The target is a NUDIX domain-containing protein from Actinomycetota.

Target sequence: MRVASLPAVSISPPLRGGKQIIPRPAGTRPGGPAPWRHLGEDDRVLDPVWVRERCLLLQPPLGVPAALVDARPAAVLVALFPEDGETHLVLMKRPESAPSHKGEISFPGGNRSSNDSNLRETALREAHEEVGIRPESVEVLAELPTIGTVKGAFAITPFVGFISQRPPLLPDPREVEEVFTVALSELLHPETWHSERWDLWGEEFDMSFYLLENETVWGATARILTGLLDALTSL

Starting minibinder: SEDENETEEEGLEKFMEFVVEKLEEFVEEFIEEDEKDSEFEKKYEEMAKLVPQMKGNYKGLSEEEMTSVFFNLFNLII

Every structure and outcome here reflects a computer prediction, not a laboratory measurement.

The first variant puts serine in place of Asn72, a residue of the binder's third helix that hydrogen-bonds to the target's Ile21 backbone and touches its Ile22 and Trp218. Predicted binding is improved, and this becomes the current lead. Serine keeps the hydrogen bond and the Trp218 contact, suggesting that a smaller polar group fits more comfortably.

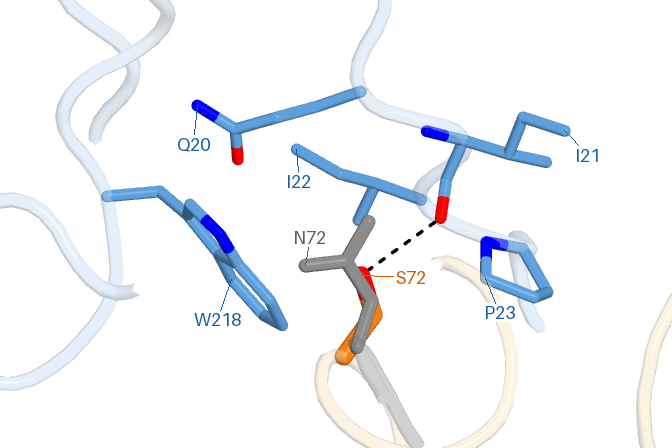
Serine (orange) in place of Asn72 (gray), with target residues including Ile21, Ile22 and Trp218 in blue. Throughout, dashed lines are the polar contacts of just the one model drawn; the discussion ignores those that don't recur across predictions.

In the second helix, tyrosine goes in place of Gln53, which shares a backbone hydrogen bond with target Ala26. The variant is expected to be a much weaker binder. The bond survives and the ring reaches target Leu200, but binder Ser68 loses its packing against target Ile21, so the bulk may disturb the fit elsewhere.

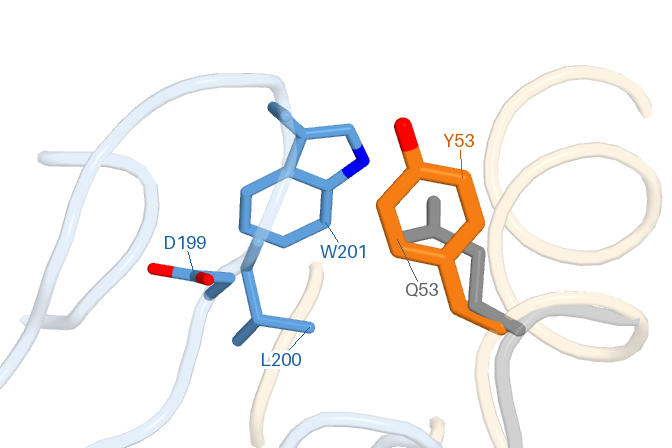
Tyrosine in place of Gln53, near target Asp199, Leu200 and Trp201.

Glycine in place of Gln53 removes the side chain from that same backbone-bonded position. Predicted binding is greatly reduced. No reliable binding arrangement emerges, perhaps because glycine loosens the helix that positions the bond.

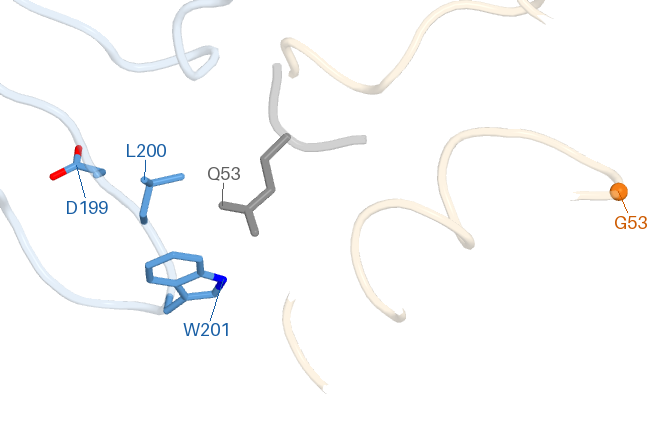
Glycine in place of Gln53, overlaid on the lead's pose near target Leu200 and Trp201.

Leucine in place of Val69 enlarges a third-helix residue resting against target Ile21 and Pro23. This is predicted to destabilize the complex severely. Leucine touches both residues, but the binder shifts, probably to accommodate the longer side chain.

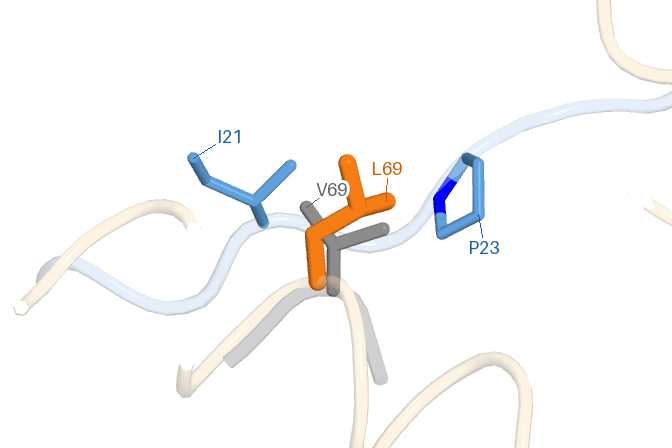
Leucine in place of Val69, beside target Ile21 and Pro23.

Next comes valine in place of Ser72, which bonds to the target's Ile21 backbone and touches its Trp218. The variant is far less likely to bind, by the model. Its placement is uncertain. Unlike serine and asparagine, valine has no side-chain hydrogen-bond donor, which may be what this position requires.

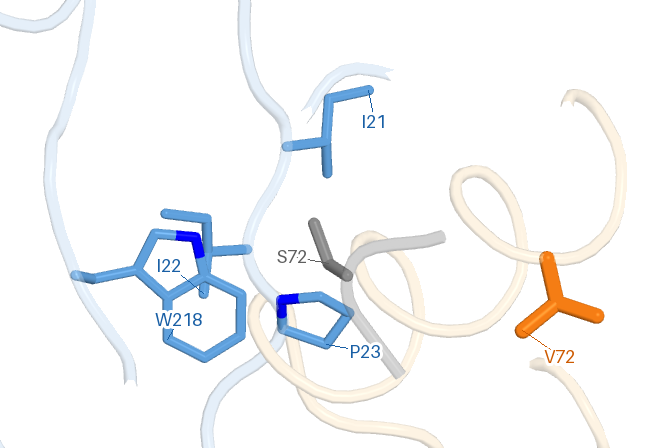
Valine in place of Ser72, overlaid on the lead's pose near target Ile21 and Trp218.

Arginine in place of Glu29 reverses a first-helix charge that has no consistent contact with the target. The edit is expected to reduce affinity. Arginine only grazes target Ser97, which does not explain the decline.

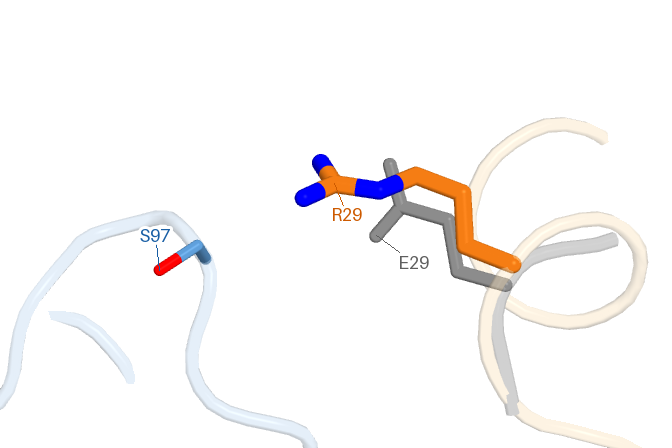
Arginine in place of Glu29 near target Ser97, with the lead overlaid on the variant's pose.

In the loop after the second helix, tyrosine goes in place of Met54, which lies along target Pro23, Arg24 and Pro25. Predicted binding is sharply reduced. Tyrosine keeps these contacts and adds target Leu200, but binder Lys55 loses its backbone hydrogen bond to Arg24. The rigid ring may push the loop out of alignment.

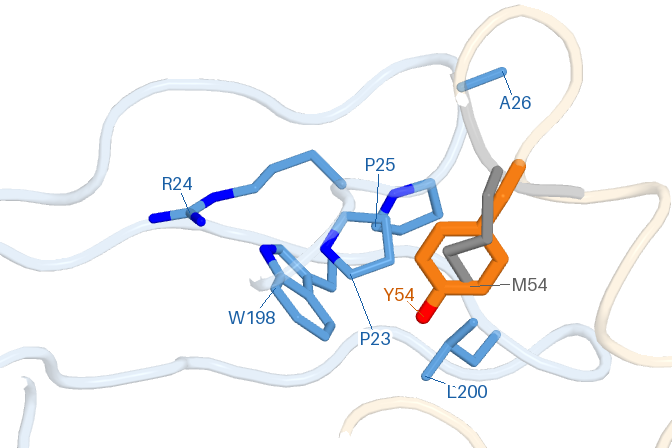
Tyrosine in place of Met54, with target Pro23, Arg24, Pro25 and Leu200.

Glutamine in place of Ser68 lengthens a third-helix residue that touches target Ile21 and hydrogen-bonds to its backbone. A much weaker binder is expected. The contact remains but the bond disappears, likely because glutamine is too long to position its donor there.

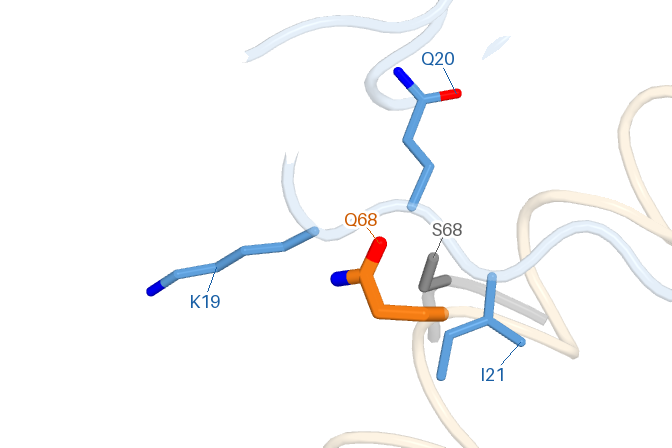
Glutamine in place of Ser68, beside target Lys19, Gln20 and Ile21.

Phenylalanine in place of Gly56 adds a side chain at a loop position with no regular target contact. The edit is expected to enhance affinity, and it joins Ser72 in the current lead. The ring settles against target Ile21 and Pro23, presumably burying more of their nonpolar surface.

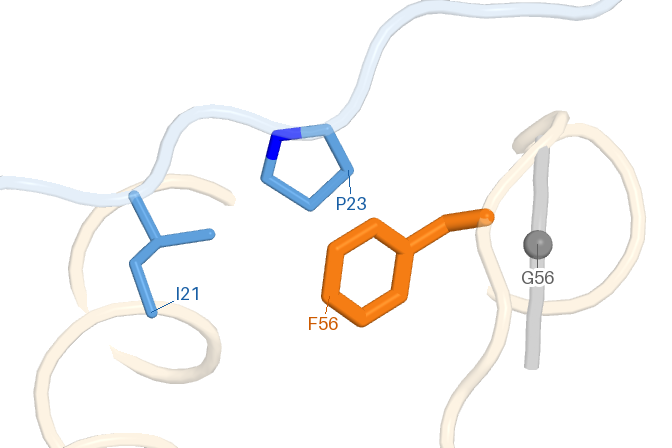
Phenylalanine in place of Gly56, beside target Ile21 and Pro23.

Arginine in place of Phe56 then exchanges the ring on that patch for a charged chain. Predicted binding is greatly reduced. Arginine merely brushes target Ile21 and leaves Pro23, supporting the idea that hydrophobic coverage matters here.

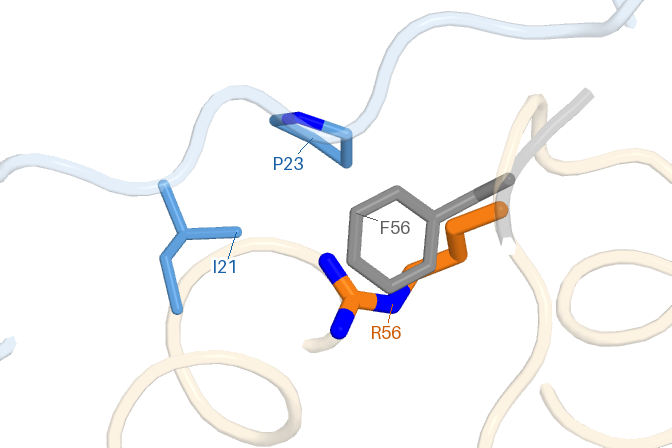
Arginine in place of Phe56, beside target Ile21 and Pro23.

At the end of the third helix, glutamate goes in place of Ile77, which lightly touches target Lys151 and Trp201. This is predicted to destabilize the complex. Glutamate hydrogen-bonds to target His101 and touches Thr149, but sits near the target's negative Glu104. Other contacts rearrange, with binder Leu76 leaving target Val150. Repulsion and lost packing may outweigh the gains.

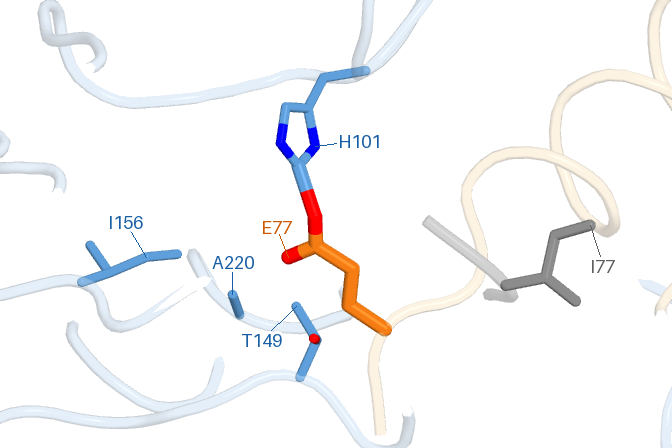
Glutamate in place of Ile77 near target His101 and Thr149, with the lead overlaid on the variant's pose.

Asparagine in place of Lys55 alters a loop residue that touches target Ala26 and bonds, backbone to backbone, with target Arg24. Predicted binding is essentially unchanged, and the current lead stays. The Ala26 contact goes while the bond persists, suggesting that the backbone does most of the work.

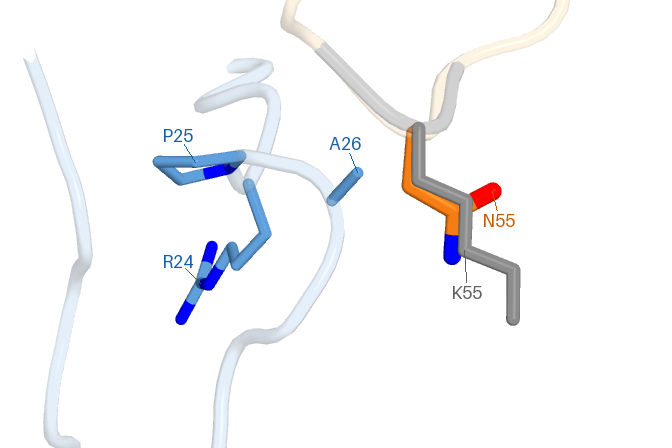
Asparagine in place of Lys55, alongside target Arg24, Pro25 and Ala26.

Aspartate in place of Glu46 shortens a second-helix residue that, in the current lead, only skims target Lys151. The variant is about as likely to bind, by the model, and is not retained. Aspartate forms a salt bridge with Lys151, and binder Ser72 gains a hydrogen bond to target Gln20. The cost of shedding water may offset these polar gains.

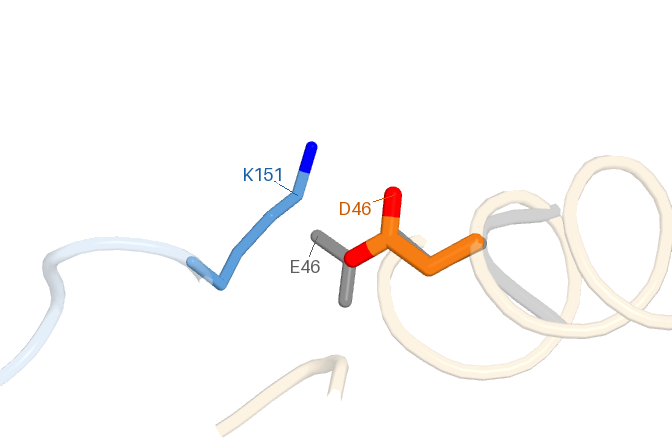
Aspartate in place of Glu46, near target Lys151.

Threonine in place of Ile78 changes the binder's C-terminal residue, which rests on target Ser100 and His101. Expected affinity is about the same, so the current lead stands. Threonine makes only glancing contacts with those residues and target Ala153 and Phe154, implying that isoleucine's packing contributes little.

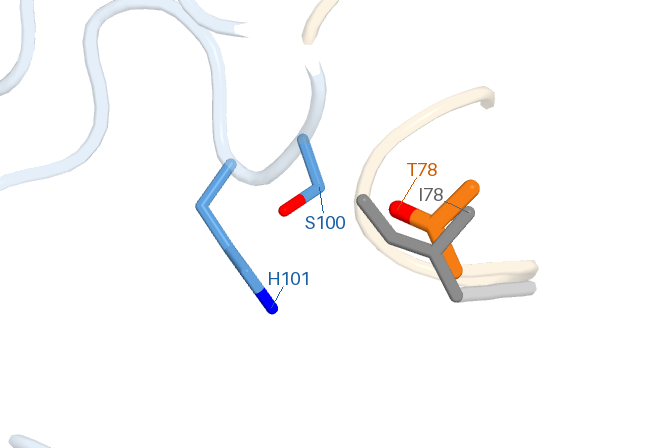
Threonine in place of Ile78, near target Ser100 and His101.

Another variant combines aspartate in place of Glu46, asparagine in place of Phe71, serine in place of Asn75 and threonine in place of Ile78. On the third helix, Phe71 leans on target Lys102, while Asn75 touches target His101 and bonds to its backbone. Glu46 skims target Lys151, and Ile78 meets target Ser100 and His101. The variant is expected to be a stronger binder, and all four edits enter the current lead.

Asn71 keeps the Lys102 contact and hydrogen-bonds to target Glu96. Ser75 bonds to target His101 and Glu104, and Thr78 also bonds to that histidine. Asp46 forms its salt bridge, while binder Ser72 bonds to target Gln20 and touches target Ile22. This broader polar network plausibly explains the gain. No single edit can take the credit, since Asp46 and Thr78 are each neutral alone and the other two are not tested separately.

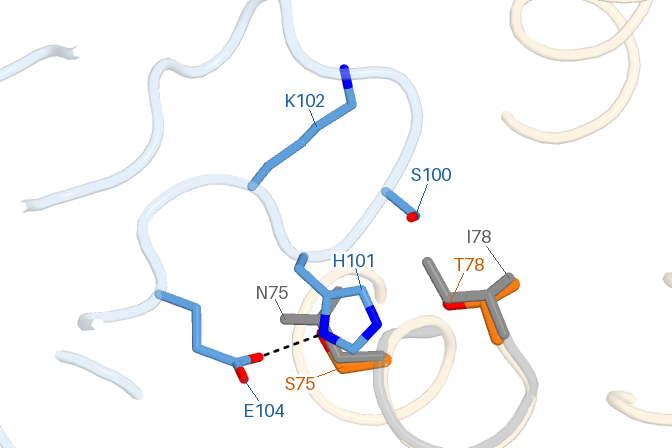
Threonine in place of Ile78 and serine in place of Asn75, with target Ser100, His101, Lys102 and Glu104.

Phenylalanine in place of Glu65 puts a ring at a third-helix position touching target Ile21. This is expected to reduce affinity greatly. The binder has no dependable placement, leaving the cause unclear, though the ring might crowd a patch already covered by binder Phe56 and Val69.

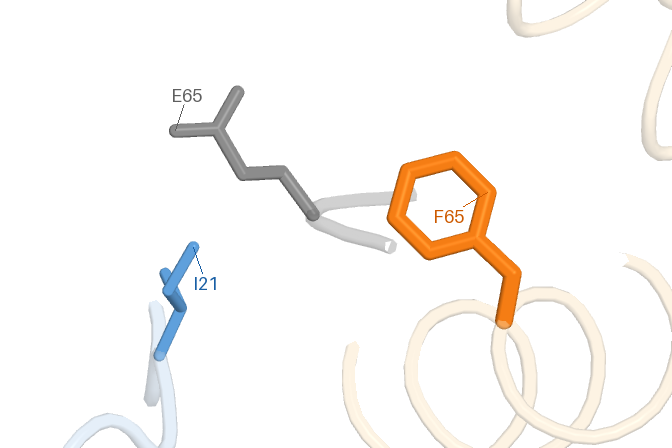
Phenylalanine in place of Glu65, overlaid on the lead's pose near target Ile21.

Serine in place of Met54 shortens the loop residue spanning target Pro23, Arg24 and Pro25. The variant is far less likely to bind, by the model. No well-defined complex emerges. Together with the tyrosine result, this suggests that the site needs both the nonpolar reach and the flexibility of methionine.

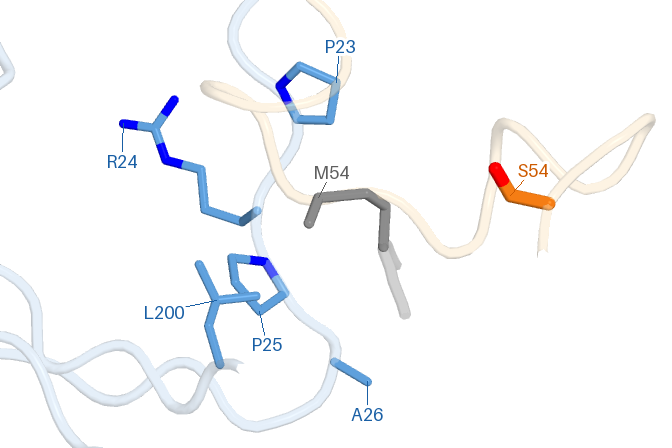
Serine in place of Met54, overlaid on the lead's pose near target Pro23, Arg24 and Pro25.

The best design overall carries Asp46, Phe56, Asn71, Ser72, Ser75 and Thr78. It is expected to be a much stronger binder than the starting design, and its interface is predicted with confidence.

Final sequence: SEDENETEEEGLEKFMEFVVEKLEEFVEEFIEEDEKDSEFEKKYEDMAKLVPQMKFNYKGLSEEEMTSVFNSLFSLIT

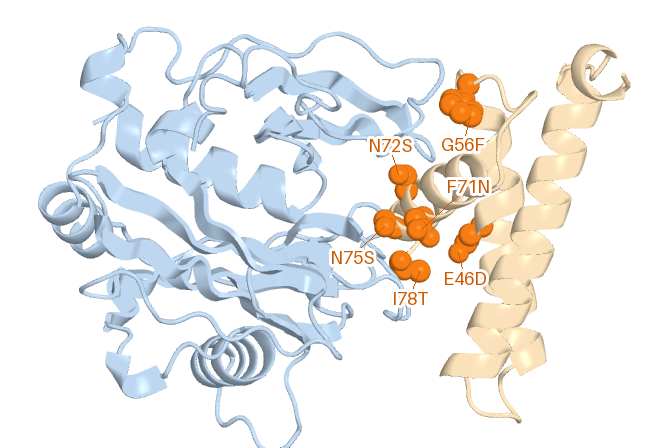
The final complex, with the target pale blue, the binder pale orange and side chains that differ from the start as orange spheres.

The predictions favor a binder closely fitted to the target loop from Ile21 to Ala26. On the binder, this means flexible, nonpolar Met54, aromatic Phe56 and compact Val69, with small hydrogen-bond donors at 68 and 72. They also favor keeping Gln53 and Glu65, and preserving the backbone bonds from positions 53 and 55. Elsewhere, binder Phe30 covers target Ala98 and Pro99, and binder Leu76 meets target Val150, Trp198 and Trp218, though neither is tested by an edit. Short polar residues at binder positions 71, 75 and 78, facing target Glu96, His101 and Glu104, are favored as a group with Asp46 opposite target Lys151.

The predictions disfavor extra bulk at binder positions 53, 54, 65, 68 and 69, very small residues at 53 and 54, valine at 72, arginine at 29 or 56, and a negative charge at 77 near target Glu104. An added contact appears to be a poor trade when it costs an existing hydrogen bond to the target's Ile21 or Arg24 backbone.